Nanobody substitutions against a PqqD family protein

The target is a PqqD family protein from Schekmanbacteria bacterium, possibly a single domain of it.

Target sequence: MKTKLLERVPVPSEKILSRIENAKAVIFDDSVGEPYLLNETGTLIWQLCDGNLKIKEIIEILCQQFEDDPSRIEKEVLDFIDKLKEKKIISLE

Starting nanobody, numbered sequentially along the chain: DVQLVESGGGLVQPGGSLRLSCAASESTFRDYAMAWYRQGPGEQRELVAVITALGLIYYADSVKGRFTISRDNAKNMVYLLMSNLRPEDTAVYYCNRSKNGPWGQGTQVTVSS

A model of the two together, with the target as the first chain:
């Protein structure tokens, strides 16, 4: 259920490393061999997927920082988190 | 893997100010978000503030407007400037990359008249 999902915390998988190059995140997973390069939007969301924040808090921060439709921000965050989970870059706690 | 050392705590009167420091041992520190947490007597550890690698900032409602988080990536330092301190801010303060640890010893802040 969506409400329970928003209370979950995205946590990077232990084998995942990250660095910021030219304001964009590069994610490394030794098991894959090629880095996963994020665009600007993905980089902002990824920086907040650090094990400190619930998904709802991530959405709140982005809504406060940007003058975009809150419903659109929520959708983009949830879609991106789903992609990261699918790639096993994060888990939800 | 990363060693984090908190400092700058102390005893202060209500309304006072303190600046906490967090020194990180790892040079890749600048690529990660950093957070301050606190744990009062008999309480669970709670998130106080977060600052991302690119400078996005989050504050818990209880400290918003009174505390300021900042970072100096060249020195691998994170700071928490606490102003207008109240007795309920009394806690051990910890810095960390993740809520799941590992945790350092923290630095004690006591606000008492």
């Amino acid at each position: 259920m969506k409400t329970k999902l928003l209370e979950r915390v995205p946590v990077p998988s232990e084998k995942i490393l990250s660095r910021i190059e030219n304001a964009k995140a590069v994610i490394f997973d030794d098991s894959v061999g090629e880095p996963y390069l994020l665009n600007e939007t993905g980089t902002l969301i990824w920086q907040l997927c650090d094990g400190n924040l619930k998904i709802k808090e991530i959405i709140e921060i982005l809504c406060q920082q940007f003058e975009d439709d809150p419903s659109r921000i929520e959708k983009e965050v949830l879609d991106f988190i789903d992609k990261l989970k699918e790639k096993k870059i994060i888990s939800l706690e | 893997d990363v060693q984090l050392v908190e400092s700058g705590g102390g005893l202060v009167q209500p309304g006072g100010s303190l600046r906490l420091s967090c020194a990180a041992s790892e040079s890749t520190f600048r690529d990660y978000a950093m957070a301050w947490y606190r744990q009062g007597p008999g309480e669970q550890r709670e998130l106080v503030a977060v600052i991302t690698a690119l400078g996005l900032i989050y504050y818990a409602d209880s400290v918003k407007g009174r505390f300021t988080i900042s970072r100096d990536n060249a020195k691998n330092m994170v700071y928490l400037l606490m102003s207008n301190l109240r007795p309920e801010d009394t806690a051990v303060y910890y810095c960390n990359r993740s809520k799941n640890g590992p945790w350092g010893q923290g630095t004690q802040v006591t606000v008492s008249s």

All structures and changes in binding described here are predictions, not measurements.

With p.Tyr32Gln+p.Leu54Glu, computed binding goes down from that of the starting design, our reference. In CDR1, Tyr32 only grazes the target's Ser18, and glutamine finds no stable partner. In CDR2, Leu54 lies against the target's Ile20 and Ala23; glutamate gives that up, gaining a backbone hydrogen bond to the target's Gln47. A carboxylate probably suits this nonpolar patch poorly.

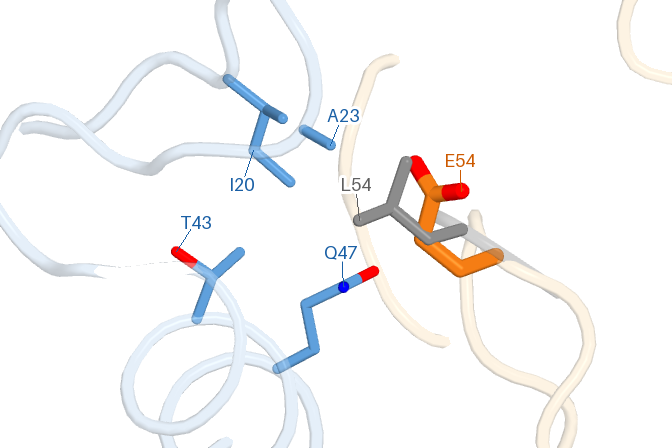
The p.Leu54Glu site, with the old side chain in gray, the new one in orange, and target residues Ile20, Ala23, Thr43 and Gln47 in blue. Each close-up shows one of several predicted models, with close polar atoms joined by dashes; the text goes by what most predictions agree on, which may be fewer bonds.

The CDR2 pair p.Leu56Phe+p.Tyr58Leu leaves predicted binding about the same, and the reference stands. Position 56 moves from the target's Gln65 to its Leu44 and Phe66, while Leu58 keeps the target's Ile61 and adds Leu48 and Gln65. This looks like an even exchange of packing on the target's helices.

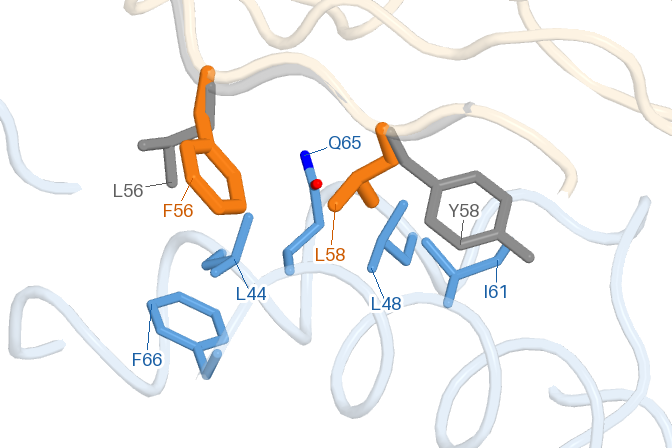
The p.Leu56Phe+p.Tyr58Leu sites near target Leu44, Leu48, Ile61, Gln65 and Phe66, with the old binder laid onto the new pose.

The variant p.Leu54Tyr+p.Asn100Lys is less likely to bind, by the model, and is dropped. Tyr54 retains the target's Ile20 and Ala23 and hydrogen bonds to the Ala23 backbone. In CDR3, Asn100 merely brushes the target's Val11, whereas lysine forms a salt bridge with its Glu93. These apparent gains leave the decline unexplained.

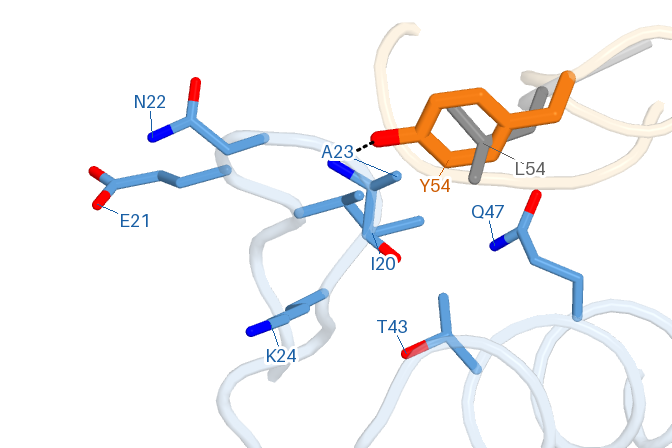
The p.Leu54Tyr site beside target Ile20, Ala23 and Gln47.

In CDR3, p.Ser98Leu+p.Asn100Gly is predicted to diminish binding sharply, so the reference stays. Ser98 sits loosely by the target's Asp50–Asn52 loop, and Asn100 by its Val11. The variant cannot be placed reliably, so there are no new contacts to read. Leucine might crowd the polar turn, or glycine might loosen CDR3.

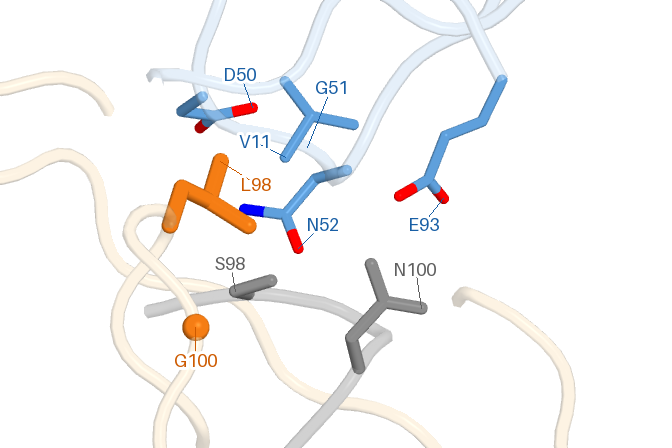
The p.Ser98Leu+p.Asn100Gly variant laid onto the earlier pose, near target Val11, Asp50, Gly51, Asn52 and Glu93.

Computed binding hardly moves with p.Thr52Ser+p.Lys99His, which is not kept. Like threonine, Ser52 in CDR2 touches the target's Gln47, and it adds a hydrogen bond there. His99 in CDR3 preserves lysine's contact with the target's Gly51 and hydrogen bonds to Gly51, Asn52 and Glu93. Extra hydrogen bonds may gain little when they only replace bonds to water.

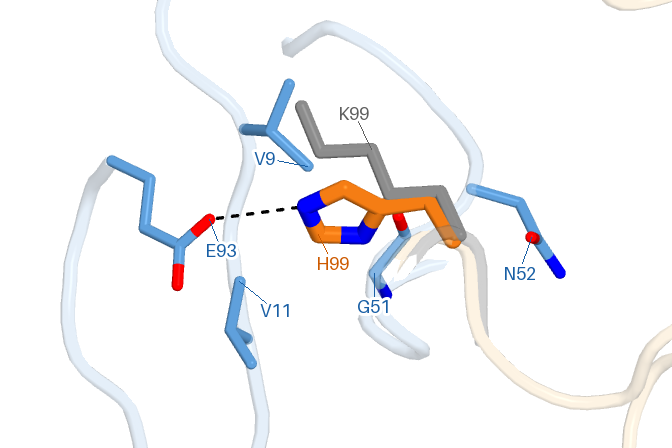
The p.Lys99His site with target Gly51, Asn52 and Glu93.

The pair p.Ala33Ser+p.Ser98Asn is predicted to boost binding greatly and becomes the reference. Ala33 in CDR1 scarcely reaches the target's Gln47, but serine hydrogen bonds to that residue's backbone and to the target's Asp50. Asn98 settles against the target's Gly51, and the binder's Tyr58 gains a hydrogen bond to the target's Glu57. Compact polar side chains seem to fit where this helix runs into a loop, though the two substitutions cannot be separated.

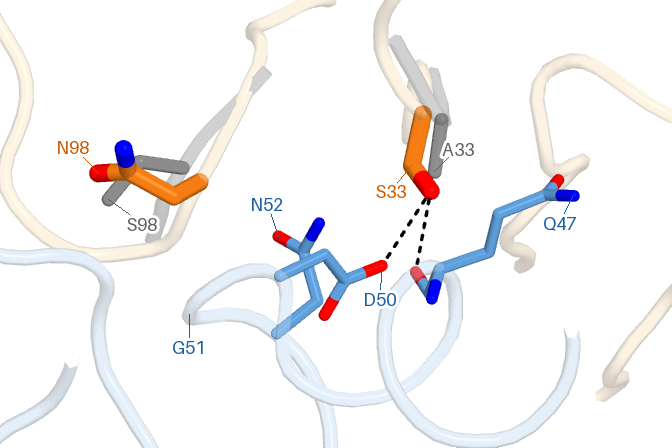
The p.Ala33Ser+p.Ser98Asn sites against target Gln47, Asp50, Gly51 and Asn52.

With p.Asp31Tyr+p.Leu54Ile, the nanobody is far less likely to bind, by the model, and neither substitution is kept. Asp31 in CDR1 lies along the target's Arg19 and hydrogen bonds to the Ile20 backbone; tyrosine does neither. Ile54 still meets the target's Gln47 but loses Ile20 and Ala23. Both changes loosen the hold on the target's Arg19–Ile20 strand, a plausible cause.

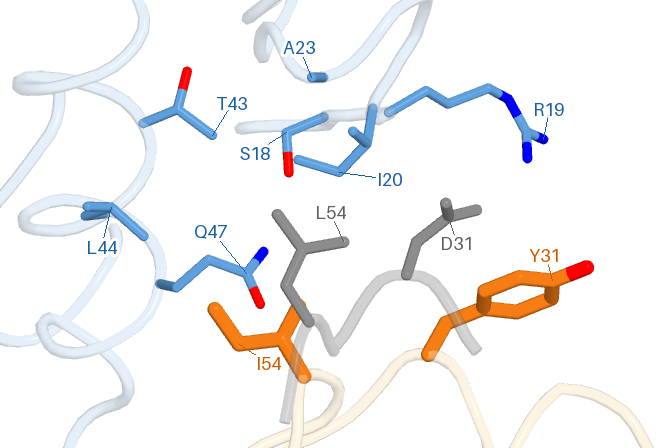
The p.Asp31Tyr+p.Leu54Ile sites near target Arg19, Ile20, Ala23 and Gln47.

Computed binding goes down steeply for p.Val50Phe+p.Tyr58Leu, leaving the reference in place. Val50 in CDR2 rests on the target's Asn52 and Leu53; phenylalanine also reaches Leu48 and Asp50, while the binder's Ser33 loses Asp50, perhaps through crowding. Leu58 retains only the target's Ile61, giving up Leu53 and Glu57. It was tolerated earlier, but with a different partner and before Tyr58 had those contacts.

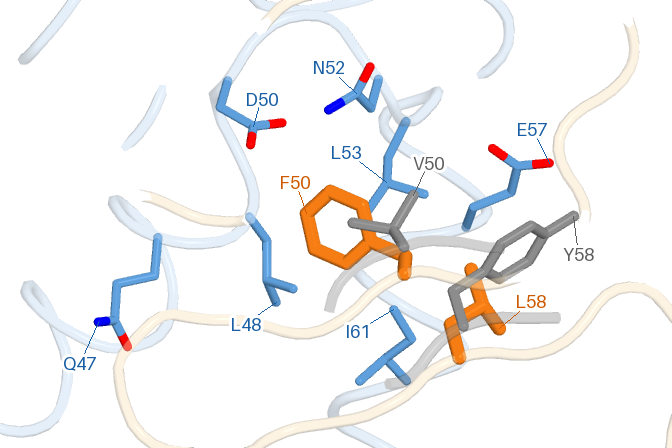
The p.Val50Phe+p.Tyr58Leu sites with target Leu48, Asp50, Asn52, Leu53, Glu57 and Ile61.

The variant p.Thr52Ala+p.Asn100Arg makes no clear difference to predicted binding and is set aside. Ala52 still touches the target's Gln47, without the hydrogen bond threonine makes in the reference. Arg100 replaces a hydrogen bond to the target's Glu93 with a salt bridge and reaches Val11, but the binder's Lys99 loses its hold on Val9, Gly51 and Glu93. The two basic neighbours may be competing.

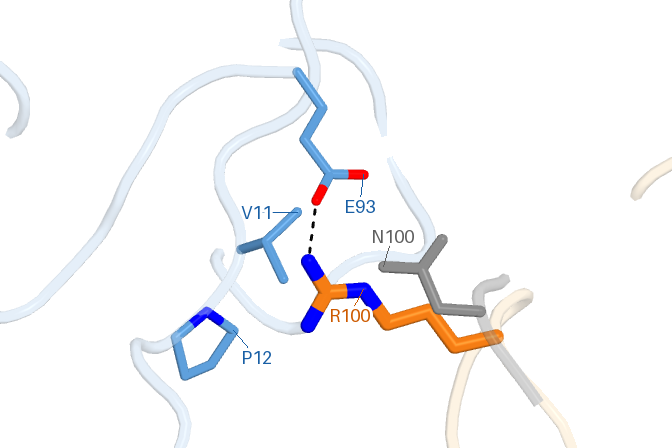
The p.Asn100Arg site beside target Val11, Pro12 and Glu93.

For p.Tyr32Leu+p.Ser33Arg, computed binding goes far down, and the reference holds. Leu32 has no lasting contact where tyrosine skimmed the target's Leu17 and Ser18. Arg33 lies against the target's Gln47 and Asp50 without serine's hydrogen bonds, and the binder's Val50 comes away from the target's Asn52 and Leu53. Arginine is probably too long for the site.

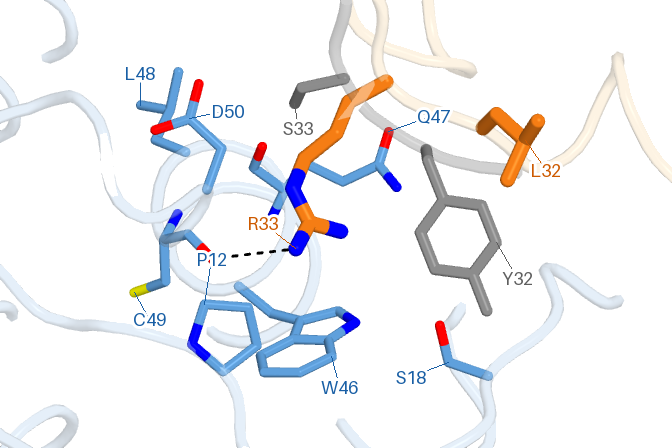
The p.Tyr32Leu+p.Ser33Arg sites near target Ser18, Gln47 and Asp50.

The pair p.Asp31Asn+p.Tyr58Arg is predicted to diminish binding greatly and is discarded. Asn31 keeps aspartate's contacts with the target's Arg19 and Ile20, and Arg58 keeps tyrosine's neighbours while forming salt bridges with the target's Glu57 and Glu60. The contacts do not explain the drop, though losing the negative charge beside Arg19 or the aromatic ring could matter.

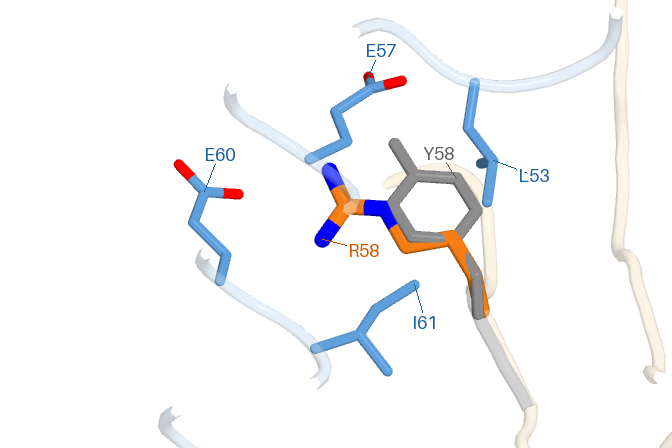
The p.Tyr58Arg site with target Leu53, Glu57, Glu60 and Ile61.

By the model, p.Tyr58Lys+p.Asn98Gln is much less likely to bind, so it too is left behind. Lys58 stays near the target's Glu57 and Ile61 but loses Leu53 and the hydrogen bond to Glu57. The longer Gln98 leaves the target's Gly51 for Pro12. The binder's Ser33 also loses its bond to the target's Asp50, suggesting that the disturbance spreads.

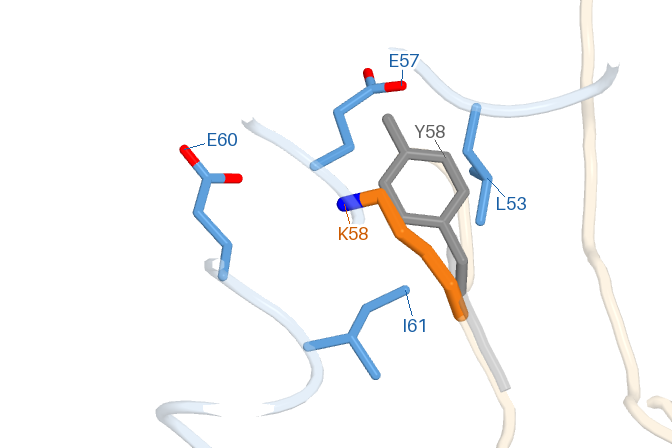
The p.Tyr58Lys site with target Leu53, Glu57, Glu60 and Ile61.

With p.Tyr58Met+p.Asn98Ser, computed binding goes down heavily, and the reference is unchanged. Methionine holds the target's Ile61 but neither Leu53 nor Glu57. Ser98 loses the target's Gly51 and only just reaches Asp50. Both replacements seem to leave their sites underfilled.

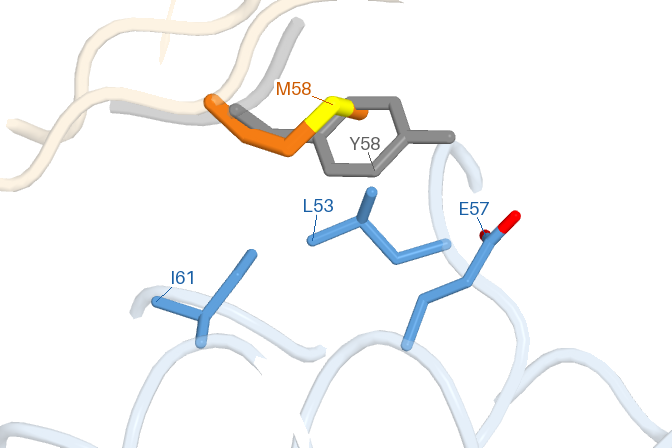
The p.Tyr58Met site with target Leu53, Glu57 and Ile61.

The variant p.Ser33Arg+p.Thr52Phe is far less likely to bind, by the model, and is not adopted. This time Arg33 keeps the bond to the target's Gln47 backbone and forms a salt bridge with Asp50, while Phe52 spreads from the target's Gln47 onto Leu44 and Leu48. However, the nanobody shifts: its Val50 leaves the target's Asn52 and Leu53, and its framework Tyr37 loses a hydrogen bond to Asn52. The added bulk appears to unseat it.

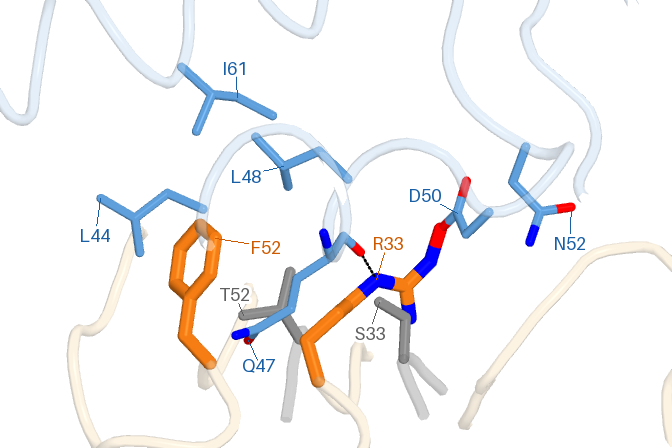
The p.Ser33Arg+p.Thr52Phe sites near target Leu44, Gln47, Leu48, Asp50 and Asn52.

Computed binding goes down with p.Arg30Phe+p.Asn98Gly, so the reference remains. Neither side chain at CDR1 position 30 engages the target consistently. Gly98 loses the target's Gly51, and the binder's Ser33 and Ala53 lose hydrogen bonds to the target's Asp50 and Gln47, respectively. Asn98 may help keep the neighbouring loops seated.

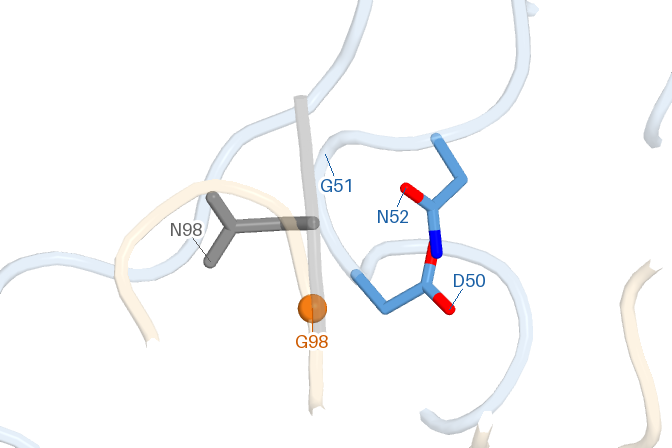
The p.Asn98Gly site by target Asp50, Gly51 and Asn52.

The pair p.Tyr32Pro+p.Leu56Asp is predicted to diminish binding severely and is dropped. In the reference, Tyr32 lightly meets the target's Leu17 and Ser18, and Leu56 lies on its Leu48 and Gln65. No dependable arrangement emerges for the variant. Proline could distort CDR1, and aspartate would bring charge to a largely nonpolar surface.

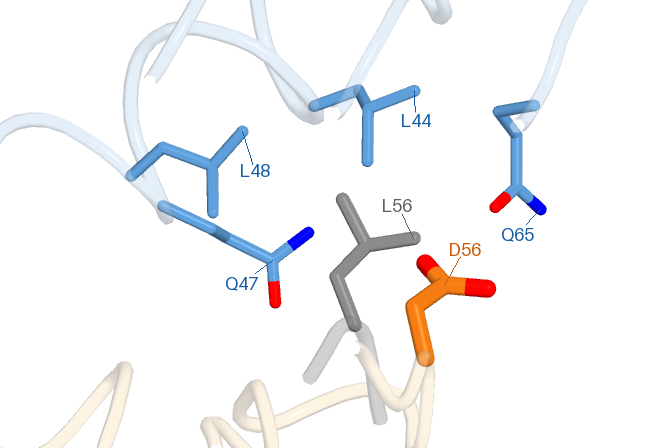
The p.Leu56Asp site near target Leu44, Gln47, Leu48 and Gln65.

With p.Thr28Phe+p.Thr52Ala, computed binding goes up, and this variant becomes the reference. Thr28 in CDR1 has no regular partner, whereas phenylalanine lies against the target's Arg19, as aromatic rings often do with arginine. Ala52 again touches the target's Gln47 without a hydrogen bond, and the binder's Leu56 gains the target's Ile61. Since Ala52 appeared in a neutral pair, Phe28 is the likelier contributor, but it is not tested alone.

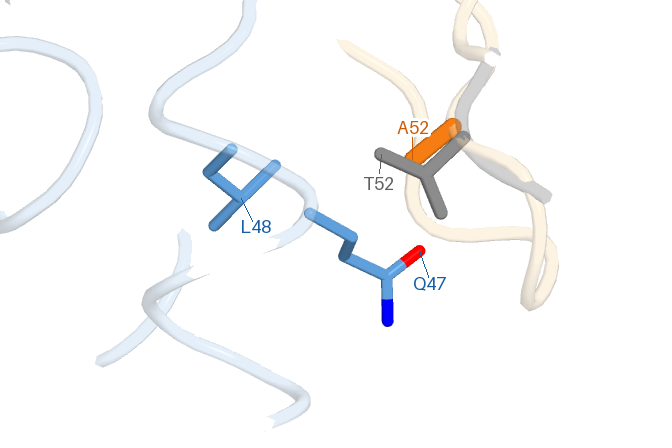
The p.Thr52Ala site beside target Gln47 and Leu48.

The variant p.Val50Ile+p.Leu56Tyr is much less likely to bind, by the model, and is not carried forward. Ile50 keeps the target's Leu53 but loses Asn52, and Tyr56 trades the target's Leu48 and Ile61 for Leu44 while retaining Gln65. The nanobody moves, and its Ser33 loses the target's Asp50. The larger side chains may not fit the original seating.

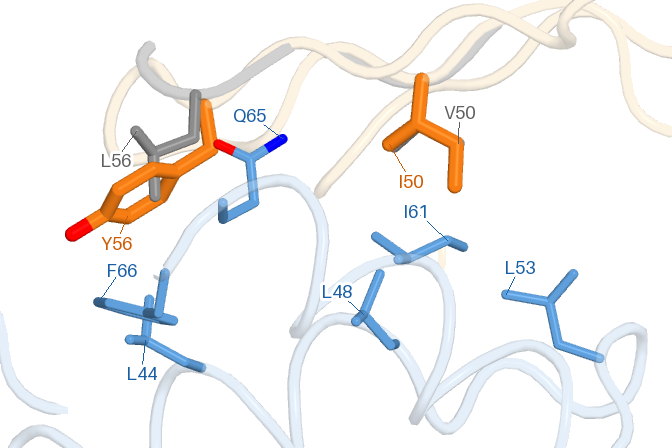
The p.Val50Ile+p.Leu56Tyr sites near target Leu44, Leu48, Leu53, Ile61 and Gln65, with the old binder laid onto the new pose.

The reversion p.Ser33Ala+p.Asn98Ser is predicted to diminish binding, so Ser33 and Asn98 stay. Ala33 still touches the target's Asp50 but cannot make serine's hydrogen bonds. Ser98 loses the target's Gly51, as does the backbone of the binder's Lys99. This supports the value of the pair without dividing the credit.

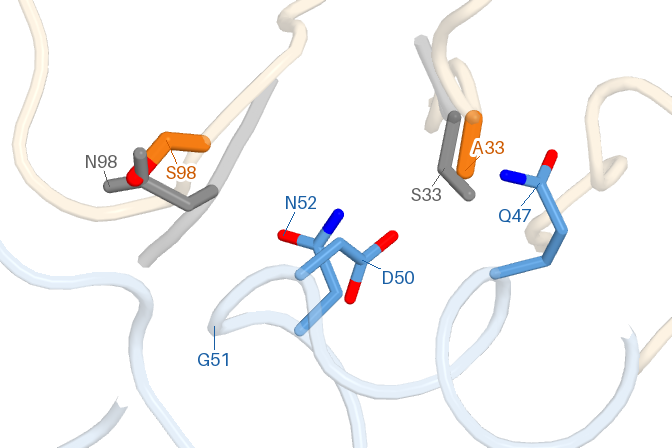
The p.Ser33Ala+p.Asn98Ser sites with target Gln47, Asp50, Gly51 and Asn52.

The best design overall carries p.Thr28Phe+p.Ala33Ser+p.Thr52Ala+p.Ser98Asn. By the model it is far more likely to bind than the starting nanobody, with moderate confidence in the interface.

Final sequence: DVQLVESGGGLVQPGGSLRLSCAASESFFRDYSMAWYRQGPGEQRELVAVIAALGLIYYADSVKGRFTISRDNAKNMVYLLMSNLRPEDTAVYYCNRNKNGPWGQGTQVTVSS

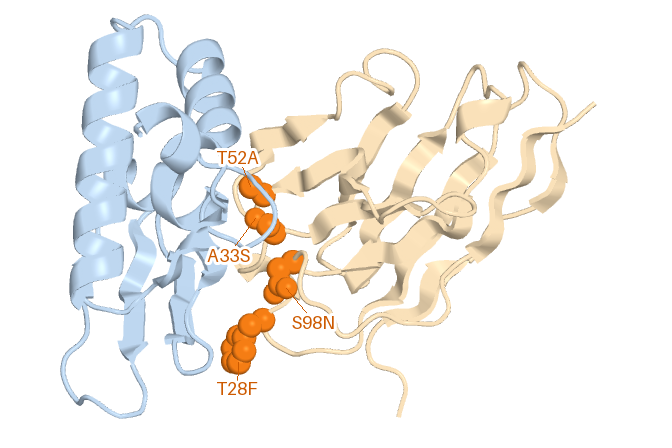
The final complex, with the target in pale blue, the binder in pale orange and side chains that differ from the start as orange spheres.

The predictions favor a close polar fit around the target's Gln47 and Asp50–Asn52 loop, made by the binder's Ser33 and Asn98 and supported by Tyr37, the CDR2 backbone and Lys99. Binder position 52 does well with a small side chain and need not hydrogen bond. On the target's helices and adjoining Leu53, the favored binder residues are a compact Val50, a hydrophobic Leu56 and Tyr58, whose ring covers the target's Leu53 and Ile61 while its hydroxyl reaches Glu57. At the target's Arg19–Ile20 strand, the model favors the binder's aromatic Phe28, acidic Asp31 and aliphatic Leu54.

The predictions argue against bulk at binder positions 33, 50 and 52, negative charge at 54 or 56, and exchanging Asn98 or Tyr58 once these contacts are in place, although all of this comes from paired substitutions. No variant that adds a salt bridge improves computed binding, so preserving the fit around the target's central loop appears to matter more than adding charge pairs.